The nanobody in these designs covered a patch of Na(+)-translocating NADH-quinone reductase subunit B, from Gammaproteobacteria, made up of a short helix near the start of the chain, the loop after it, and neighboring strands and loops. The structures were all predictions, and computation, not experiment, decided whether an edit helped binding, hurt it or left it alone.

The target sequence, possibly one domain of the protein: MPISLTHLKMQLKVEKVVFHSLDLSLYQVSAVVGGQELLVTDDDGKPLRDHSLHGLQKHFKAVRAESHVLRQQSAYDEMVGHNHSAADNTMEIPIAINPMV

The starting nanobody: EVQLVESGGGLVQAGDSLRLSCTASGRTSGINAMAWFRQAPGKEREFVSVISLRGGVTDYADSVRGRFSISADSAKNTVYLQMNSLKPEDTAVYYCAVSVRRVVINVRLAKTYSHWGQGTQVTVSS

Structure prediction before any mutation:
Amino acid sequence: MPISLTHLKMQLKVEKVVFHSLDLSLYQVSAVVGGQELLVTDDDGKPLRDHSLHGLQKHFKAVRAESHVLRQQSAYDEMVGHNHSAADNTMEIPIAINPMV
Amino acid sequence: EVQLVESGGGLVQAGDSLRLSCTASGRTSGINAMAWFRQAPGKEREFVSVISLRGGVTDYADSVRGRFSISADSAKNTVYLQMNSLKPEDTAVYYCAVSVRRVVINVRLAKTYSHWGQGTQVTVSS
């Protein structure tokens, strides 16, 4: 279930804002609210996307988030892990909540 | 233990304006959002507008966007609904509602709101 940025800004606490790198240097975003990860959209229900991670983060200035992370698949040799699930291969890299200098 | 009192309803002509007020009293310290809903005869209660008390973020039903404006005085635990360019289809009982929930995902749903006022009638004649 998605959540609009407008409604996300109304939350007293957002556990995590998760930035996803898509193909062609494009980013989209989800947020964890009440233990549930929700795709963040505009008021028309279209996913928020931007070619700049910093540009996308700016939209979240008014969102009371405990952390921002960039989520990507772990870059390690499969021979090390022999058996693993997709969840085990996911890596979240913390990024600064206030990206200005 | 939170009481909500609406005021400002009445009979007006199409095109007129009205301003509704809602004041919360009692155990108000946990109130996070204040909203207006309305219910026309024979219809389900529908979302009109909401304001978060922290940050002042607002949302509106599509049918009232651009005509209605919600504002709040957090110090007085009071929310206002300025209703301009009123139409006969705006005729309804208007209810004030508050949320004390820490997580408010679906702000447009009536079930999100824990405390409700008794309502004030707005009638818009042609």

Numbering runs sequentially along each chain, without an antibody scheme. Edited residues always belong to the binder, and the residues they touch belong to the target.

The starting design could not be placed on the target with confidence, so V57 in CDR2 and V103 in CDR3 had no assignable contacts when V57→I and V103→P were tried. The resulting design was less likely to bind, by the model. Its placement remained uncertain, leaving no contacts to explain the decline.

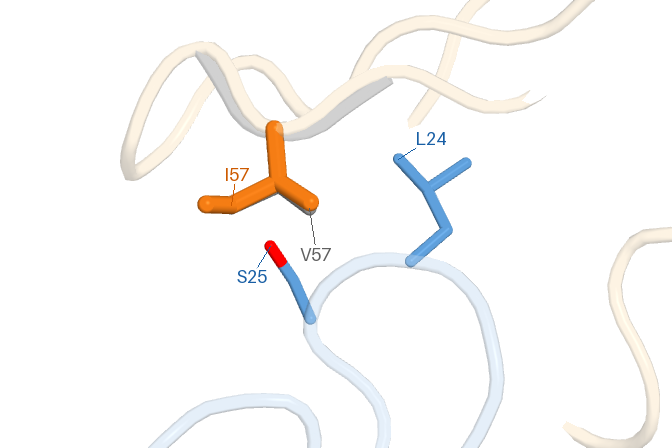
V57→I near target L24 and S25, with the old binder laid onto the new pose, the old side chain gray, the new one orange and target residues blue. Dashes in these pictures mark polar contacts in a single prediction; the text counts only contacts that most of the models share.

V104→L, also made on the starting design, lengthened a CDR3 side chain that had no known partner. By the score, this design was far superior, and it became the best design so far. The nanobody now had a credible pose, with L104 resting against M10 in the target's helix and hydrogen bonding through its own backbone to Q11. Leucine reaches farther than valine, which probably let it meet the greasy, flexible methionine side chain.

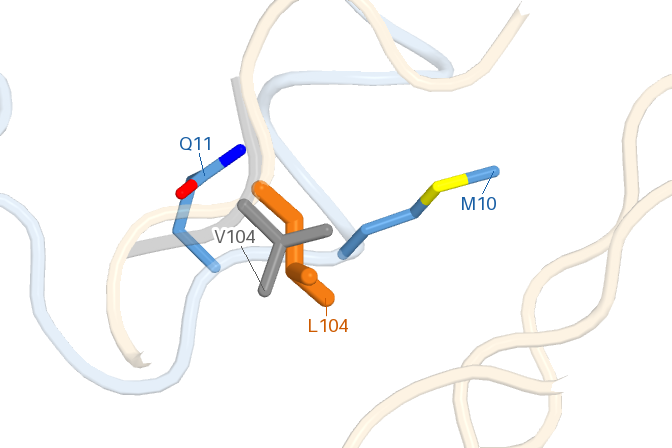
V104→L beside target M10 and Q11.

On that background came R54→E and D59→V in CDR2, with V103→L. Binder R54 had leaned on L12, D59 had packed against and hydrogen bonded to H7, and V103 had grazed Q11, V33 and G34. The model rated this design far less likely to bind and could no longer position it reliably. Valine cannot make aspartate's side-chain hydrogen bond, a plausible cost, although the charge reversal at 54 or the larger residue at 103 could also have mattered.

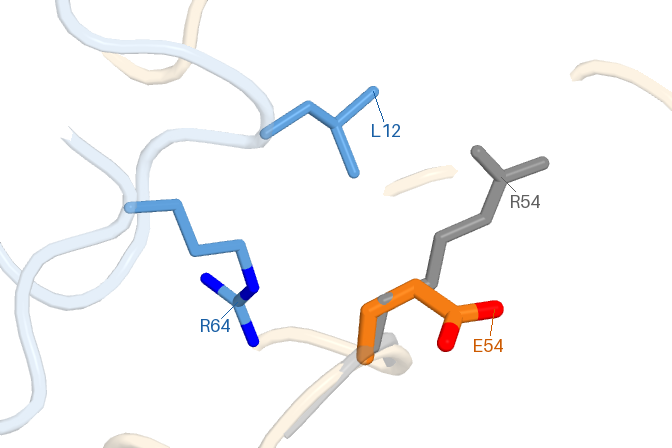
R54→E overlaid on the earlier pose, with target L12 and R64.

Another design combined N32→S in CDR1, S52→T in CDR2 and L104→G. Binder N32 had only brushed L12, whereas S52 and L104 both lay against M10. It proved far inferior by the score, with no dependable pose. Glycine removed the very side chain that had brought the earlier gain, making it the chief suspect.

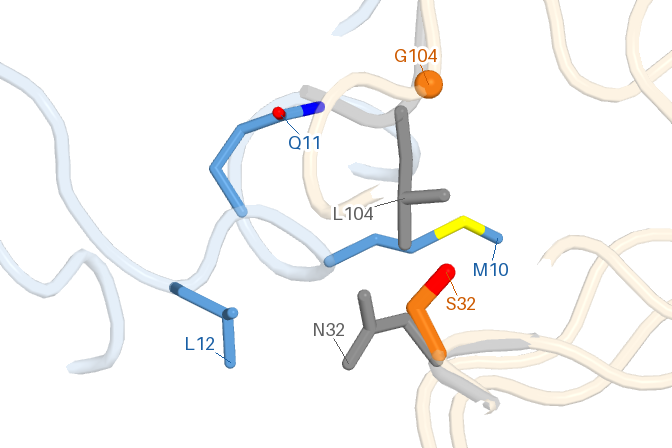
L104→G and N32→S overlaid on the earlier pose, with target M10, Q11 and L12.

V57→R, T58→W and D59→Y enlarged consecutive CDR2 residues. Along the target's helix, V57 had contacted T6, K9 and M10, T58 had skimmed T6 and M10, and D59 had bonded to H7. Binding became far less likely, by the model, and the placement turned uncertain. So much bulk may have crowded the helix, and arginine would have brought positive charge close to K9.

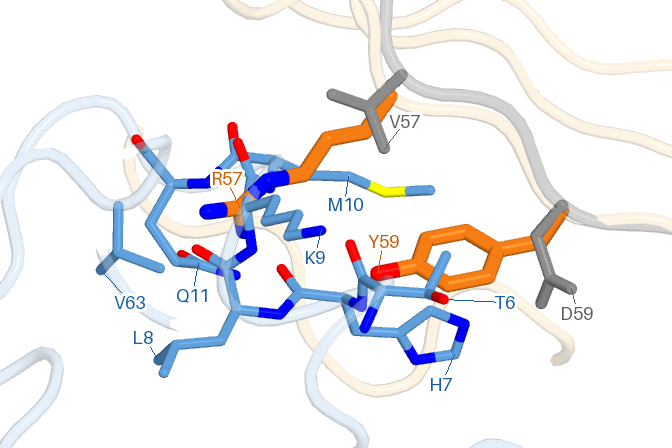
V57→R and D59→Y overlaid on the earlier pose, with target T6 through Q11 and V63.

S52→Y and T58→M replaced a serine that sat against M10 and a threonine in light contact with T6 and M10. The score put this design far below the best design so far, and no trustworthy pose emerged. A tyrosine ring may have been too large for the serine's place, though its effect was not separated from that of the other edit.

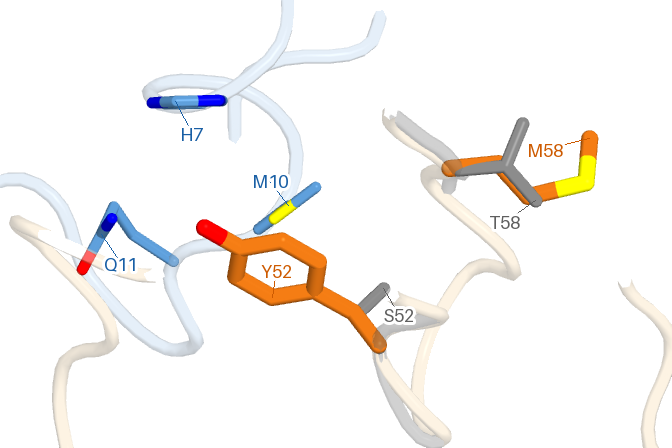
S52→Y and T58→M overlaid on the earlier pose, with target H7, M10 and Q11.

R54→Y, on its own, exchanged the arginine lying on L12 for an aromatic residue. The design was about as likely to bind as before, by the model, and was not kept. Tyrosine lay on L12 too. Both side chains offer a leucine a stretch of nonpolar surface, which suggests that the positive charge was dispensable.

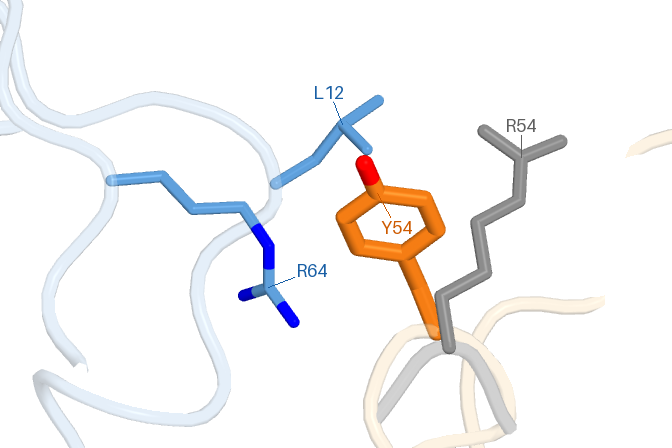
R54→Y beside target L12 and R64.

S52→P, R54→K and D59→K altered the binder's contacts with M10, L12 and H7, respectively. This combination was far inferior by the score and lacked a settled pose. Lysine at 59 reversed the charge and could not accept a hydrogen bond from histidine as aspartate can, while proline constrained the CDR2 backbone. Either might have been damaging.

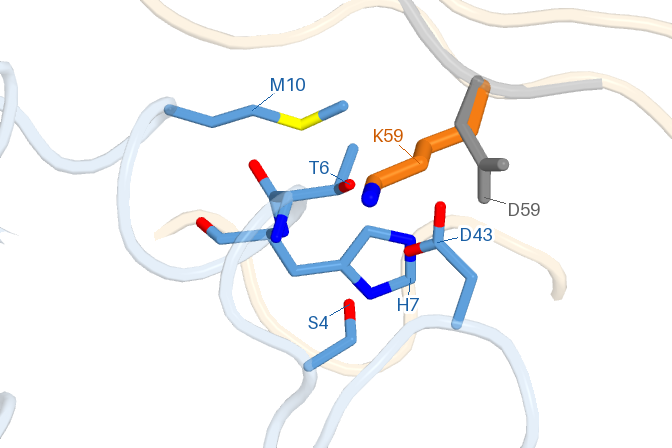
D59→K overlaid on the earlier pose, with target S4, T6, H7, M10 and D43.

R54→A, V57→M and L104→N were tried together, at positions that had touched L12, the T6, K9 and M10 cluster, and M10 and Q11, in that order. By the model, the design was far less likely to bind, and its position became unclear. Alanine offered L12 little surface, and asparagine put a polar amide where leucine had met methionine, so lost hydrophobic contact was a reasonable explanation.

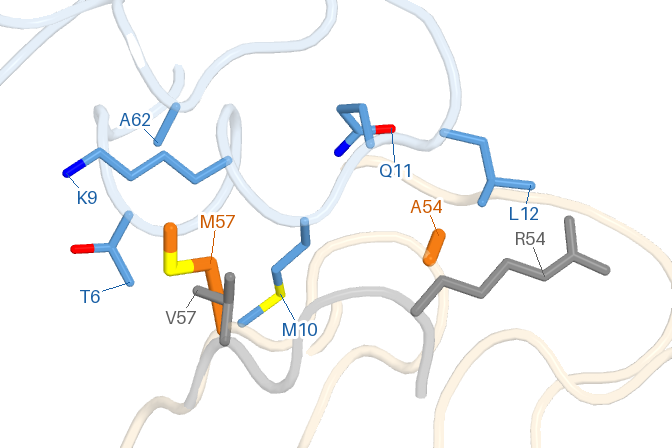
V57→M and R54→A overlaid on the earlier pose, with target T6, K9 through L12 and A62.

S52→P was then made alone, at the serine next to M10. The design was far inferior by the score, again without a reliable pose. This edit was thus harmful by itself and could have accounted for the earlier decline that included it. Proline lacks both serine's hydroxyl and a backbone NH, and its ring may have distorted the loop.

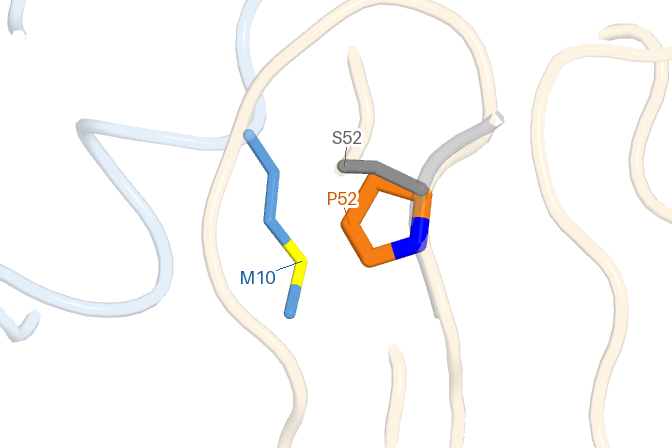
S52→P overlaid on the earlier pose, with target M10.

S52→A, T58→L and L104→Q changed residues that all touched M10, with T58 also grazing T6 and L104 bonding to Q11. The model found binding far less likely and gave no firm placement. Alanine could hardly have crowded the site, so the missing hydroxyl at 52 or the polar glutamine at 104 seemed likelier causes, though the leucine at 58 could not be excluded.

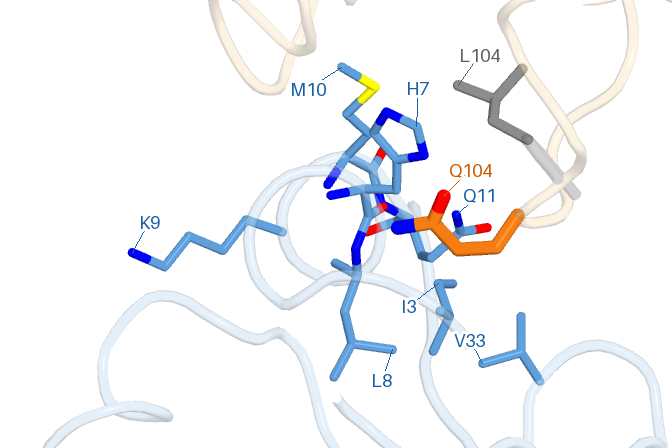
L104→Q overlaid on the earlier pose, with target I3, H7 through Q11 and V33.

R54→Y returned alongside G55→N and V103→T. Binder R54 had rested on L12, G55 had just reached R64, and V103 had glanced off Q11, V33 and G34. This design was superior by the score, and all three edits were carried forward. Y54 contacted Q11 and L12, N55 packed against M10 and hydrogen bonded to the backbone of K9, and T103 settled on V33. Elsewhere in the binder, S52 gained a hydrogen bond to the backbone of M10, D59 met T6 and I105 met V33. Backbone carbonyls at the end of a helix often lack partners, which may explain why small polar side chains suited this spot. Since tyrosine alone had changed little, the gain probably required one or both of the other edits.

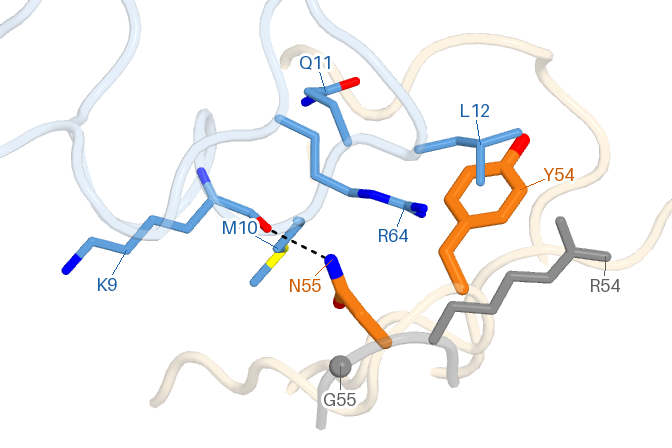
R54→Y and G55→N beside target K9 through L12 and R64.

L53→R, made on this new background, changed a CDR2 residue with no consistent target contact. The likelihood of binding stayed about level, by the model, and leucine was retained. Arginine found no lasting partner either, presumably because the side chain lay clear of the interface.

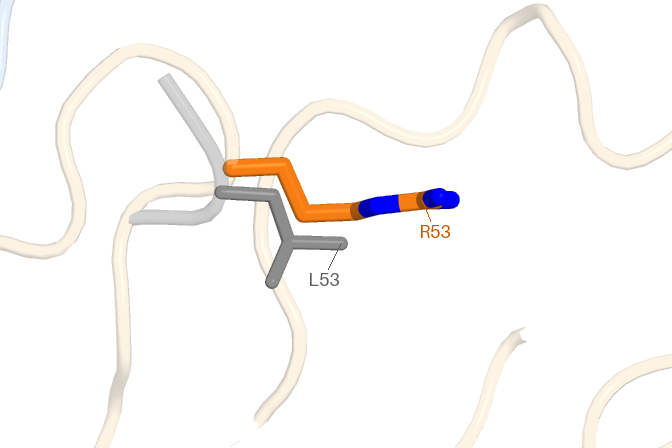
L53→R, with no target residue near enough to be drawn.

S52→F and Y54→V replaced the serine that packed on M10 and bonded to its backbone, and the tyrosine covering Q11 and L12. By the score, the result was far inferior. F52 spread across M10, Q11 and L12 but made no hydrogen bond, V54 scarcely reached L12 and R64, and binder N55 and L104 both lost their packing on M10. The ring may have pushed its neighbors away from the methionine, while valine gave up surface on L12. A residue can touch more of the target and still belong to a poorer design.

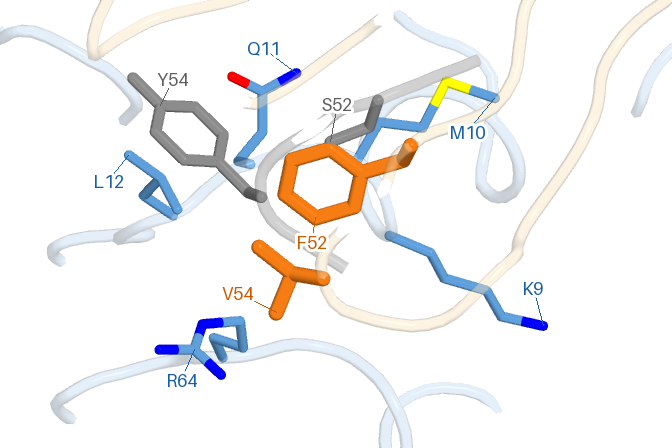
S52→F and Y54→V beside target K9 through L12 and R64.

N32→S came back, paired with N55→T. Binder N32 by then had no persistent contact, while N55 bonded to the K9 backbone and lay against M10. This design was more likely to bind, by the model, and became the best design so far. T55 kept both interactions and added packing on R64, and the backbone of binder Y54 gained a hydrogen bond to R64. Threonine's hydroxyl and methyl group seem suited to such a mixed polar and nonpolar site. S32 stayed out of steady contact, but an indirect contribution could not be ruled out.

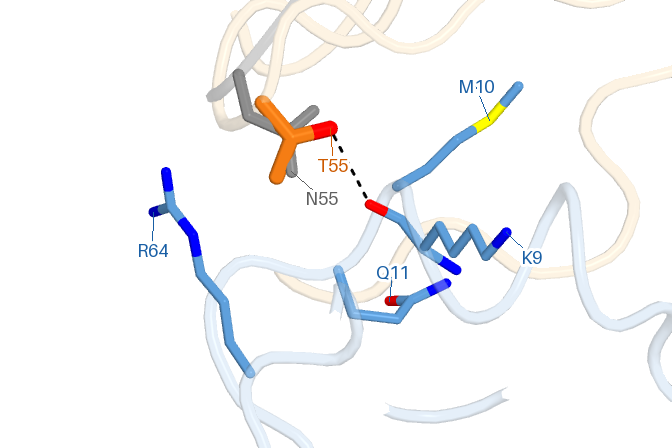
N55→T beside target K9, M10, Q11 and R64.

Y54→R, V57→F and T103→S followed. Binder Y54 had engaged L12 and R64, V57 had sat against K9 and M10, and T103 against V33. The design was far inferior by the score, and its pose became doubtful. Arginine had served about as well as tyrosine earlier, so suspicion fell more on the bulk of phenylalanine or the loss of threonine's methyl group.

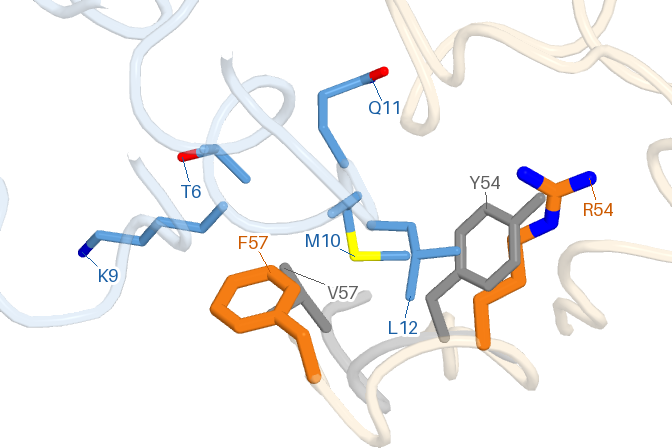
V57→F and Y54→R beside target T6 and K9 through L12.

V50→E and L104→N changed a CDR2 valine at the fringe of M10 and the leucine that packed on M10 and bonded to Q11. Binding was far less likely, by the model, with no convincing placement. Both edits put polar groups beside the methionine, where shedding their water would probably have been costly.

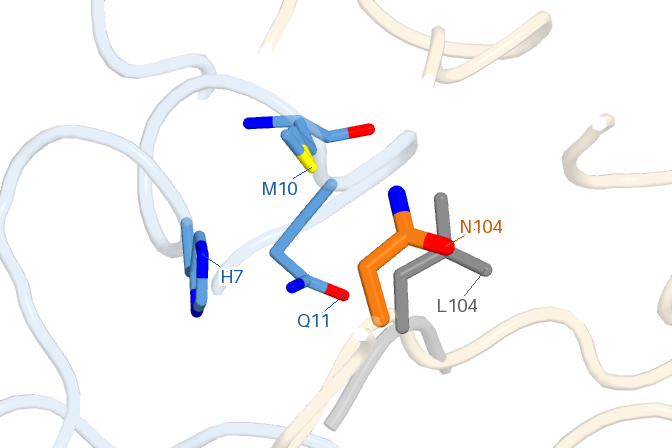
L104→N overlaid on the earlier pose, with target H7, M10 and Q11.

T58→V and T103→N replaced one threonine that brushed T6 and M10 and another that rested on V33. The score showed little difference, and neither edit was adopted. V58 and N103 kept the same contacts, suggesting that these positions tolerated modest substitutions.

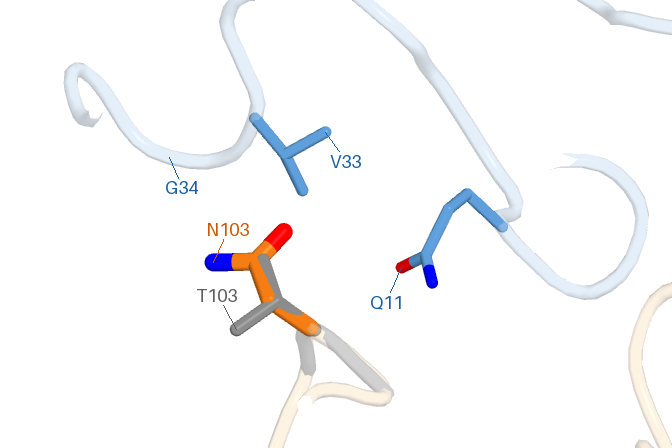
T103→N beside target Q11, V33 and G34.

V57→W alone enlarged the valine nestled against K9 and M10. The model judged this design far less likely to bind and could not place it securely. The indole was probably too large to fit against the helix, in keeping with the declines of the other designs that enlarged this residue.

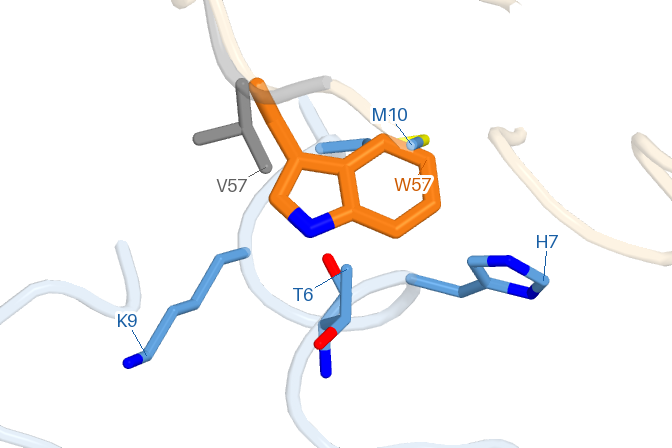
V57→W overlaid on the earlier pose, with target T6, H7, K9 and M10.

The best design overall carried N32→S, R54→Y, G55→T, V103→T and V104→L. It was far superior to the start by the score, and its interface was predicted with confidence.

Its sequence: EVQLVESGGGLVQAGDSLRLSCTASGRTSGISAMAWFRQAPGKEREFVSVISLYTGVTDYADSVRGRFSISADSAKNTVYLQMNSLKPEDTAVYYCAVSVRRTLINVRLAKTYSHWGQGTQVTVSS

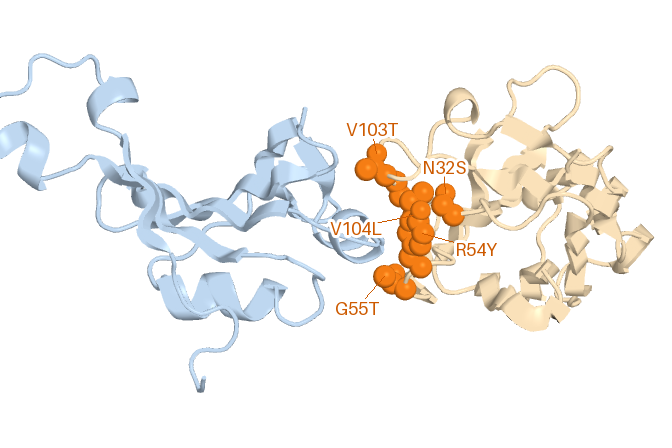
The whole final complex, with the target pale blue, the binder pale orange and side chains that differ from the start as orange spheres.

The predictions favor a binder that surrounds target M10, using leucine at 104, a compact valine at 57, and serine at 52 and threonine at 55 to hydrogen bond to the backbones of M10 and K9. Around that center, they favor tyrosine or arginine at 54 against L12, and aspartate at 59 bonded to H7, though that aspartate was never changed alone. In CDR3, threonine or asparagine at 103 can rest on V33, while binder I105 covers V33 and L38 and binder V107 meets H7, both untested by edits. Positions 53 and 58 appear more forgiving. The predictions argue most directly against proline at 52 and tryptophan at 57 and, from combined edits, against aromatic rings at 52, glycine or polar residues at 104, and charged groups beside M10.